Side chains at the interface of a minibinder and a DUF3553 protein

Our starting design is a helical minibinder of 69 residues, which sits with its second and third helices against a DUF3553 domain-containing protein from Myxococcota. Every structure and outcome here is a computed prediction, and none comes from an experiment.

Target sequence: MSKALKTGGEVDSYCTKCKMILNHRIIAMVGTTPVRVECSTCNSHHNYRPRMPGEKSSPTASGTGRSSPTPRVAKETRAAQAERERTQSWEKSIAGKALKDFRPYRISERFNEGDLLRHSKFGDGVVLRVIDAGKVEVLFKDDTRTLAQGIGA

Starting binder sequence: GKEEKFKEVYKMVKEAAERAAKEVGIDLKKVYDLLDAIKPHIEDLVEEGGSEKSIKKFIKLLVSYLKNR

Structure prediction before any mutation:
Amino acid sequence: MSKALKTGGEVDSYCTKCKMILNHRIIAMVGTTPVRVECSTCNSHHNYRPRMPGEKSSPTASGTGRSSPTPRVAKETRAAQAERERTQSWEKSIAGKALKDFRPYRISERFNEGDLLRHSKFGDGVVLRVIDAGKVEVLFKDDTRTLAQGIGA
Amino acid sequence: GKEEKFKEVYKMVKEAAERAAKEVGIDLKKVYDLLDAIKPHIEDLVEEGGSEKSIKKFIKLLVSYLKNR
Repeated sequence: MSKALKTGGEVDSYCTKCKMILNHRIIAMVGTTPVRVECSTCNSHHNYRPRMPGEKSSPTASGTGRSSPTPRVAKETRAAQAERERTQSWEKSIAGKALKDFRPYRISERFNEGDLLRHSKFGDGVVLRVIDAGKVEVLFKDDTRTLAQGIGA
Repeated sequence: GKEEKFKEVYKMVKEAAERAAKEVGIDLKKVYDLLDAIKPHIEDLVEEGGSEKSIKKFIKLLVSYLKNR
């Protein structure tokens, strides 16, 4: 069976409020990777971060790359995978699209899943889902955001 | 600067939305969730100069939206 995470499931993540690795509930996913989580301890919502801040690779080049056939995936954290997959998903959704395919975001506009939009602050995005008549969830390059819609329509 | 203006405008929008929601019986939790989604738009209004006319126009649209749900 695949070890697929689901919205509503639990993962260990760094909590930016508690400043430690704690259990979180998954709020949103992109593909098979969590992108938003809720801390089970402080109930704050933040981006999925499966590793501590400051856990960065050294400037060391890969010197011993023959240790095993496919070892590196096991050492990459789930937050790094989630961010890469989110960025890749965004790039695929935007790639090859003409400027005319992007609707300017306006709070009075209504959007459907899969619509492309251009936000004056956040740039190009794709609608992941319609939350309700007044809100949509949109994937941007830097983050997934909930935006209002249909106000004044 | 802009942060102080944003807080001022957000407070105006929040108070109007709360008032409208109480008139029609909308749960305030739903009002607060909507306000979170509106924050980027309020930031845009403030960056455009935060004119009283643009703020009042948005408040009217938001109140109408809440009352006509």

On binder helix 2, A37 nestles against target strand residues K135, T146, L147 and A148, making a backbone-to-backbone hydrogen bond with A148. Binder P40 rests on target F122 and L147, while binder E43 and E47 form salt bridges with target K121. The target's loop residue I107 meets binder I38 and H41, along with F58 from helix 3. Further along that helix, L61 and Y65 lie against target G152 and I151 respectively.

Each trial alters the best design so far, called the current lead, and is judged against it. Substitutions are always in the binder.

Trial 1 makes D44E on helix 2, where the aspartate only grazes target H119, S120 and K121. How would you sum up the consequence for binding?

Result: Enhanced binding is predicted, and this variant becomes the current lead. E44 forms a hydrogen bond with target S120, probably because the extra methylene brings its carboxylate within reach.

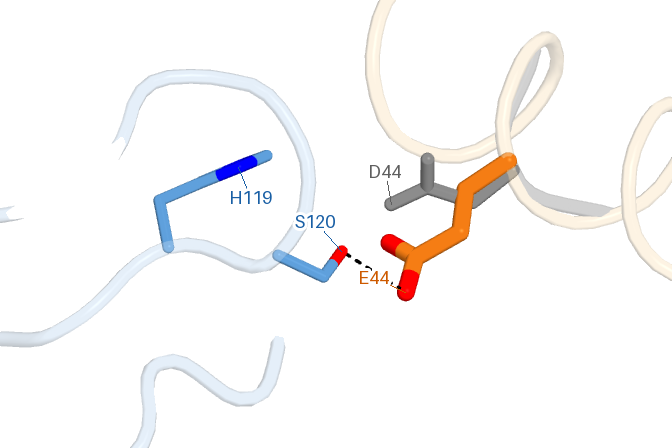
D44E beside target H119 and S120, with the old side chain gray, the new one orange and target residues blue. In every panel, a dashed line is a polar contact in that particular model; the text follows the consensus of the predictions, so the two can differ.

Trial 2 combines K7Q, L34V and I38W. Binder K7 brushes target N23, S40 and T41, binder L34 brushes target G134, K135, A148 and I151, and binder I38 sits against target I107 and I151. Good idea or bad idea for binding?

Result: A bad idea in the prediction, where binding drops sharply, so the lead stands. The variant has no reliable placement on the target. Tryptophan may be too bulky beside the two target isoleucines, though its effect cannot be separated from the others.

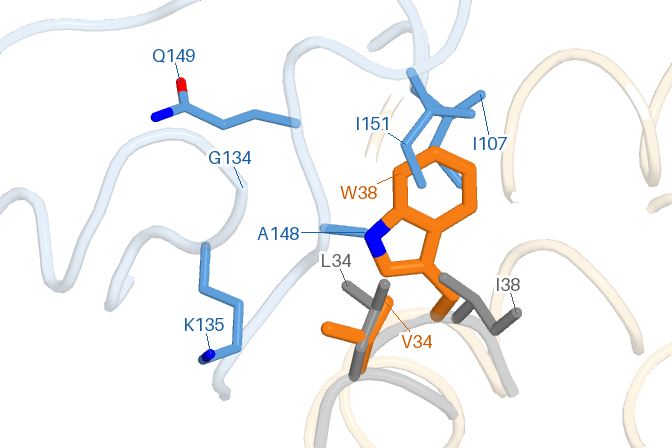
I38W and L34V among target I107, G134, K135, A148 and I151.

Trial 3 changes helix 3 with L61R, L62I and Y65F. L61 rests on target G152, L62 just reaches target I151, and Y65 lies on I151 while hydrogen bonding to the backbone of target G134. Does this set improve binding?

Result: No, it makes predicted binding worse and is dropped. How the partners would meet becomes uncertain. A charged arginine may be a poor replacement for leucine against the target loop, but no single substitution can be blamed.

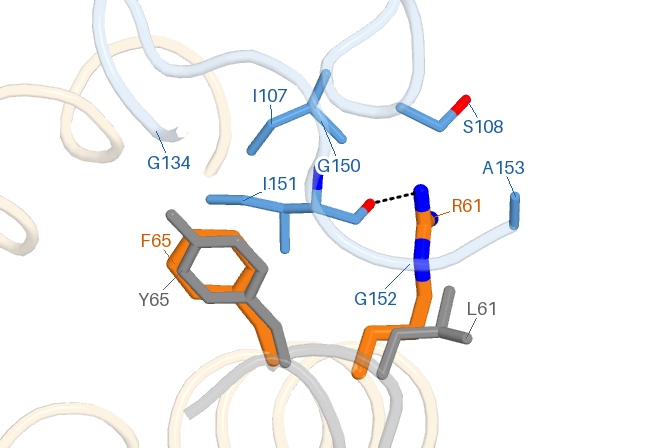
Y65F and L61R near target I107, G134, I151 and G152.

Trial 4 is K7N, replacing the helix 1 lysine that skims target N23, S40 and T41. What consequence does it have for binding?

Result: Essentially none; predicted binding is about the same, and the lead keeps K7. N7 makes no lasting contact with the target, suggesting that the lysine's glancing contacts contribute little.

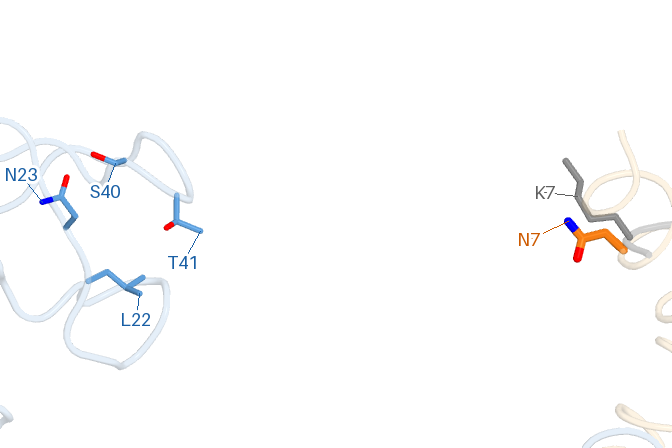
K7N with target L22, N23, S40 and T41.

Trial 5 makes A37M, at the alanine tucked against target K135, T146, L147 and A148 and backbone-bonded to the last of these. In brief, what happens to binding?

Result: Greatly reduced binding is predicted, so alanine stays. No dependable bound arrangement emerges. Where two backbones come close enough to hydrogen bond, there is plausibly room for a methyl group but not for a long methionine.

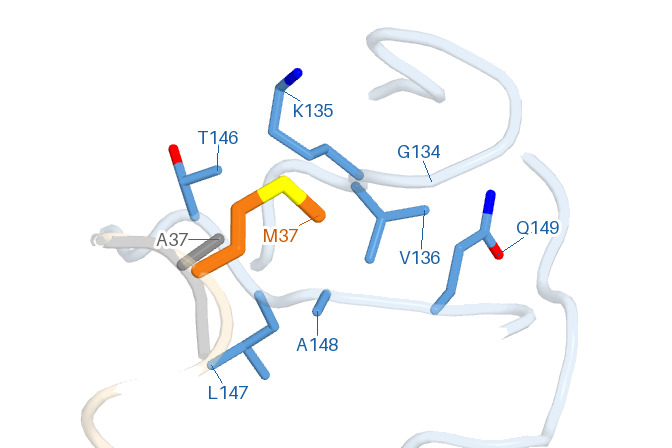
A37M against target K135, T146, L147 and A148.

Trial 6 is F58M, exchanging the helix 3 ring that leans on target I107 for a flexible nonpolar chain. Is that a good move or a bad one?

Result: A bad one, as computed binding falls steeply, and F58 is retained. The variant cannot be placed with confidence. Being nonpolar seems insufficient here, and the broad, rigid face of the ring may be what suits I107.

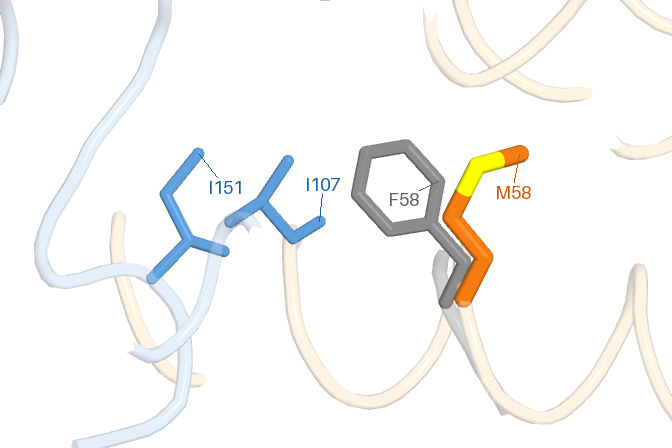
F58M near target I107 and I151.

Trial 7 makes E3D, shortening a helix 1 glutamate that lies against target L22 in the current lead. Does it improve binding?

Result: No, it is predicted to be roughly neutral and is not carried forward. D3 has no persistent partner on the target, so the contact with L22 appears dispensable.

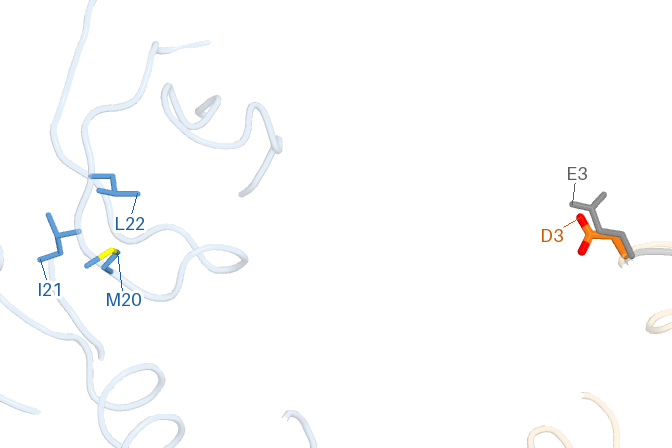
E3D beside target M20, I21 and L22.

Trial 8 pairs E3Y with E47K. Binder E3 touches target L22, and binder E47 forms a salt bridge with target K121. What does the pair do to binding?

Result: Modelled binding becomes much weaker, and the lead is unchanged. No clear binding position is found. Putting a positive charge opposite K121 could turn attraction into repulsion, although the new tyrosine may also contribute.

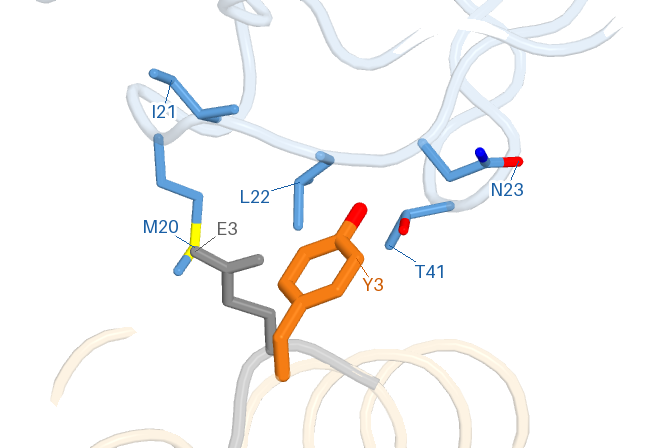
E3Y near target M20, I21, L22, N23 and T41.

Trial 9 pairs H41N with Y65F. The histidine sits on target I107, while the tyrosine contacts target I151 and hydrogen bonds to the backbone of target G134. How would you summarise the effect?

Result: Enhanced binding is predicted, and both substitutions enter the current lead. N41 keeps the I107 contact and adds a hydrogen bond to target Y105, while F65 spreads over target A133, G134, G150 and I151. Elsewhere, binder A37 loses its backbone hydrogen bond with target A148, binder E44 its hydrogen bond to target S120, and binder E47 its salt bridge with target K121. The amide's new bond and the ring's wider packing may outweigh these losses, but neither substitution can take the credit alone.

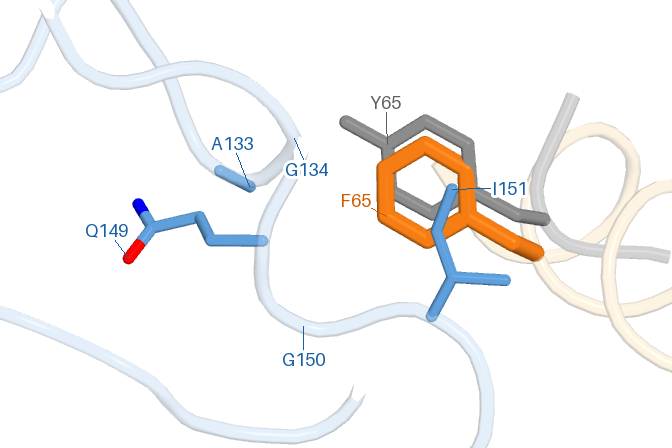
Y65F against target A133, G134, Q149, G150 and I151.

Trial 10 combines F6L and A37Q. Binder F6, on helix 1, has no regular target contact, whereas binder A37 still fits against target K135, T146, L147 and A148. Good idea or bad?

Result: Bad, with a large fall in predicted binding, so neither is kept. The complex has no trustworthy arrangement. Crowding by glutamine is the likelier cause, given how methionine fares at 37, though F6L could disturb the binder's own fold.

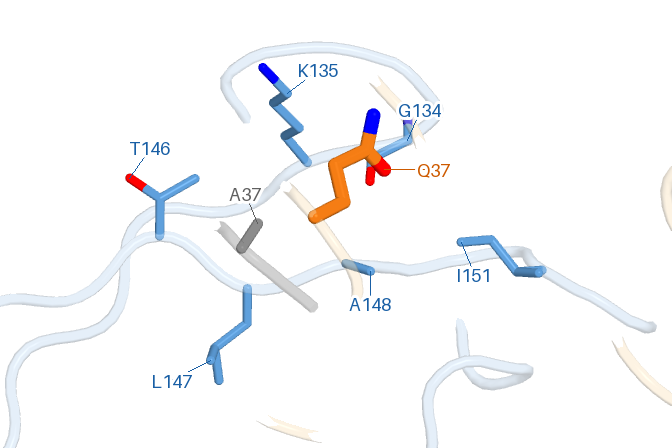
A37Q among target K135, T146, L147 and A148.

Trial 11 is F58D, putting a carboxylate in place of the ring that contacts target I107. Does this improve binding?

Result: No, it makes computed binding far worse, and the lead keeps F58. The binder has no convincing position on the target. Like methionine, aspartate removes the aromatic surface, and it probably adds the cost of holding a charge against a nonpolar side chain.

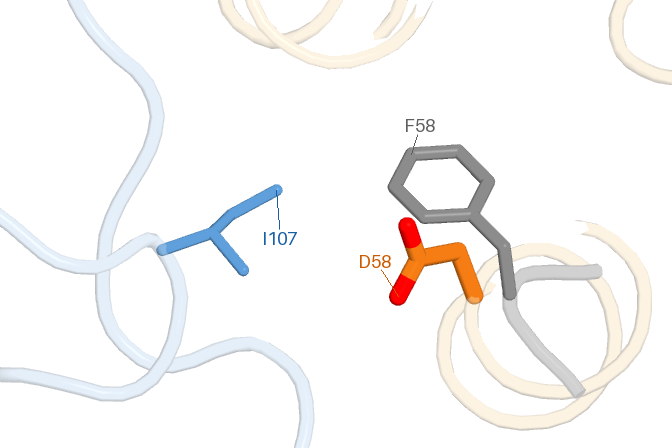
F58D beside target I107.

Trial 12 makes K60N, at a helix 3 lysine with no consistent target contact. What follows for binding?

Result: Predicted binding is practically unchanged, and the lead stays as it is. N60 does not engage the target either, which likely explains why this position on an interface helix tolerates the change.

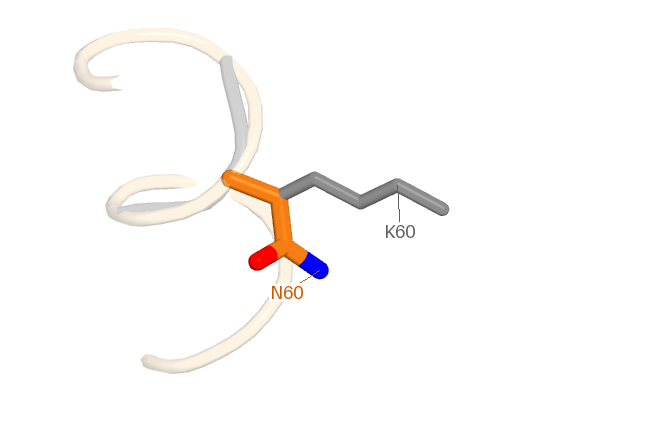
K60N, with no target residue near enough to be drawn.

Trial 13 is A37I, placing a branched side chain where alanine meets target K135, T146, L147 and A148. What is the effect?

Result: Reduced binding is predicted, and the substitution is set aside. I37 touches the same target residues, so the contacts alone do not explain the loss. Together with the methionine and glutamine variants, it suggests that extra bulk hinders the helix's close approach to the strands.

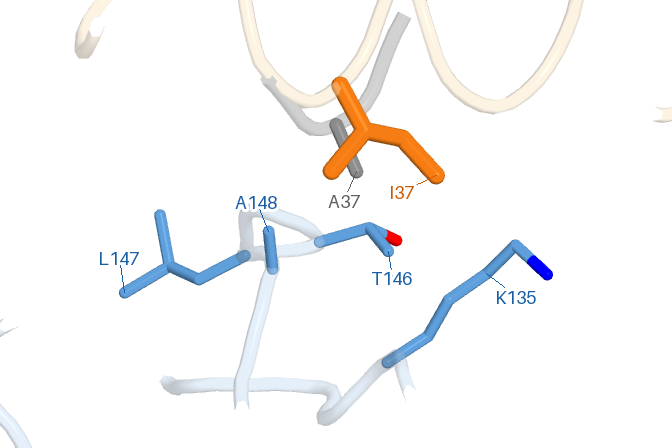
A37I against target K135, T146, L147 and A148.

Trial 14 brings together E3F, N41A and F65H. Binder E3 now has no stable target contact, binder N41 bonds to target Y105 and touches target I107, and binder F65 covers target A133, G134, G150 and I151. Is this a good or a bad idea?

Result: A bad idea by the prediction; binding drops a long way, and the lead holds. The bound arrangement is left in doubt. Alanine cannot make the amide's hydrogen bond, and histidine is more polar than phenylalanine. Either could matter, and E3F is not ruled out.

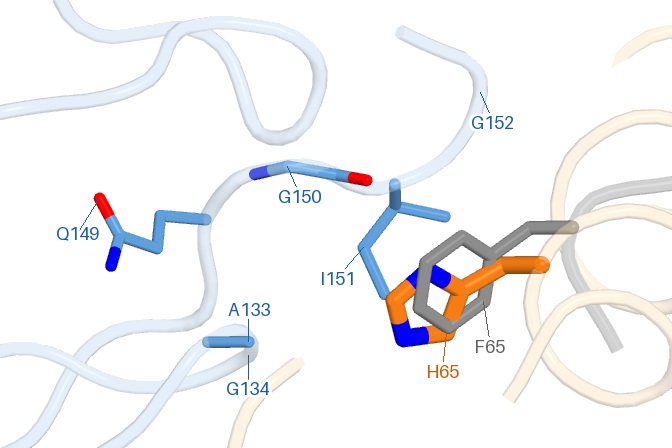
F65H near target A133, G134, G150 and I151.

Trial 15 makes E43L, at the helix 2 glutamate that forms a salt bridge with target K121. Does it improve binding?

Result: No, the modelled effect is roughly neutral, and E43 remains. L43 only grazes K121, so the salt bridge goes at little apparent cost. Such pairs often add little when water competes for both charges.

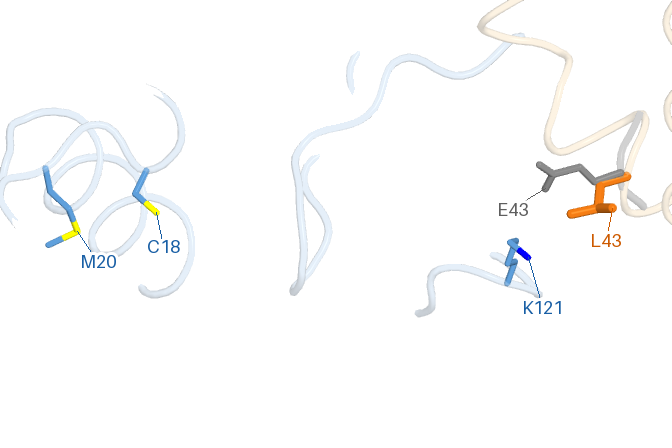
E43L with target C18, M20 and K121.

Trial 16 pairs K7L with F65V. The lysine lightly touches target T41, and the phenylalanine lies across target A133, G134, G150 and I151. What is the consequence for binding?

Result: Binding is expected to become much weaker, and the pair is discarded. No well-defined complex emerges. Since position 7 tolerates asparagine, suspicion falls on valine, which is probably too short to cover the surface that the ring spans.

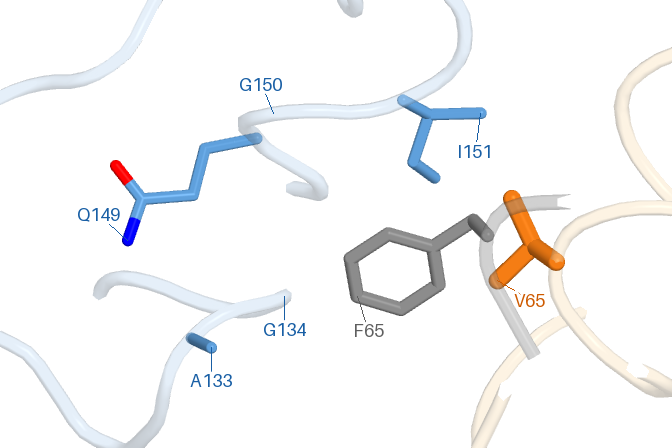
F65V beside target A133, G134, G150 and I151.

Trial 17 combines E3H, K7M and I38L. Binder E3 has no steady partner, binder K7 skims target T41, and binder I38 now only brushes target I107, A148 and I151. How would you sum up this variant?

Result: Enhanced binding is predicted, and all three join the current lead. H3 and M7 make no sustained target contact, while L38 settles against target I107 and A148. Leucine branches further from the backbone than isoleucine and may fit this spot better, although the trial does not isolate it.

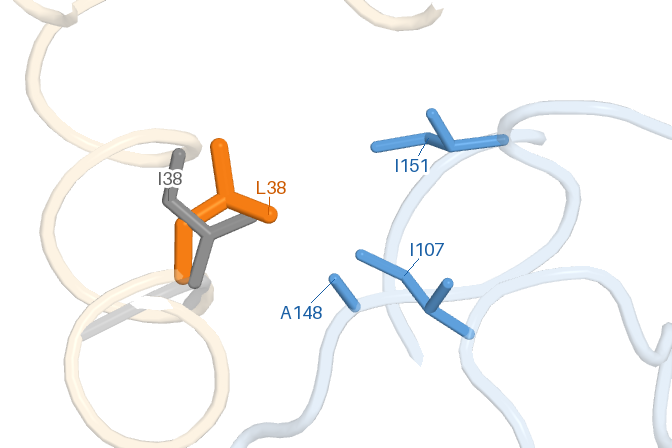
I38L among target I107, A148 and I151.

Trial 18 makes E4M, L38E and P40R. Binder E4, on helix 1, does not engage the target, binder L38 contacts target I107 and A148, and binder P40 rests on target F122. Good idea or bad idea?

Result: Bad; predicted affinity falls heavily, and the lead is kept. The variant cannot be reliably positioned. Two nonpolar contact residues become charged at once, which probably spoils the packing, but their separate shares are unknown.

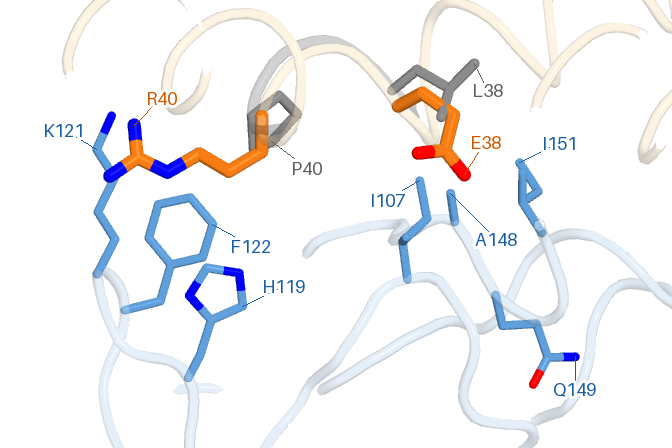
L38E and P40R near target I107, K121, F122, A148 and I151.

Trial 19 is R69Q, in the loop at the binder's C-terminus, where the arginine has no lasting target contact. Does it improve binding?

Result: Yes, predicted binding improves, and the variant becomes the current lead. Q69 just reaches target A133, a contact too faint to explain the gain.

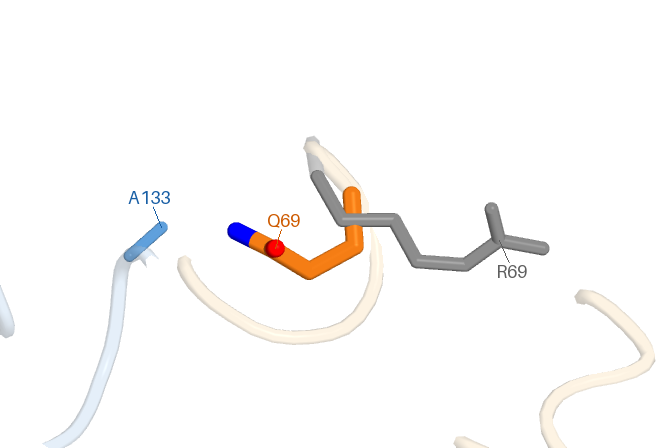
R69Q beside target A133.

This lead is the best design overall, carrying E3H, K7M, I38L, H41N, D44E, Y65F and R69Q. It is predicted to bind far better than the starting design, and its interface is modelled with confidence.

Final binder sequence: GKHEKFMEVYKMVKEAAERAAKEVGIDLKKVYDLLDALKPNIEELVEEGGSEKSIKKFIKLLVSFLKNQ

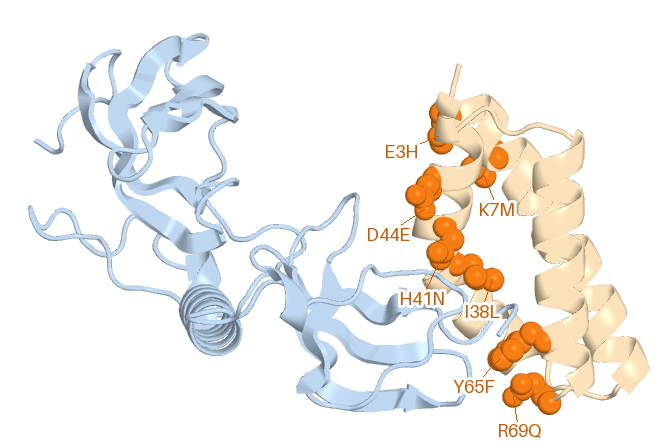
The whole final complex, with the target pale blue, the binder pale orange and side chains that differ from the start as orange spheres.

So what does this target want from a binder? The predictions favor a close, largely nonpolar fit along helices 2 and 3. They favor a small alanine at binder position 37 against target K135 and T146 to A148, and phenylalanine at 58 against target I107, both supported by single substitutions. From combined substitutions, and so less certainly, they favor leucine at 38 against target I107 and A148, asparagine at 41 bonding to target Y105, and phenylalanine at 65 over target A133, G134, G150 and I151. Binder L34, P40 and L61 complete the surface against target K135, F122 and G152 respectively, though none is tested alone.

Glutamate at 44 and glutamine at 69 are also favored, without a firm contact in the final complex to account for either. Binder positions 3, 7, 43 and 60 tolerate the single changes tried. What the predictions disfavor is added bulk at 37 and loss of the ring at 58, and probably also tryptophan at 38, valine or histidine at 65, new charges at the nonpolar contacts, and a lysine facing target K121.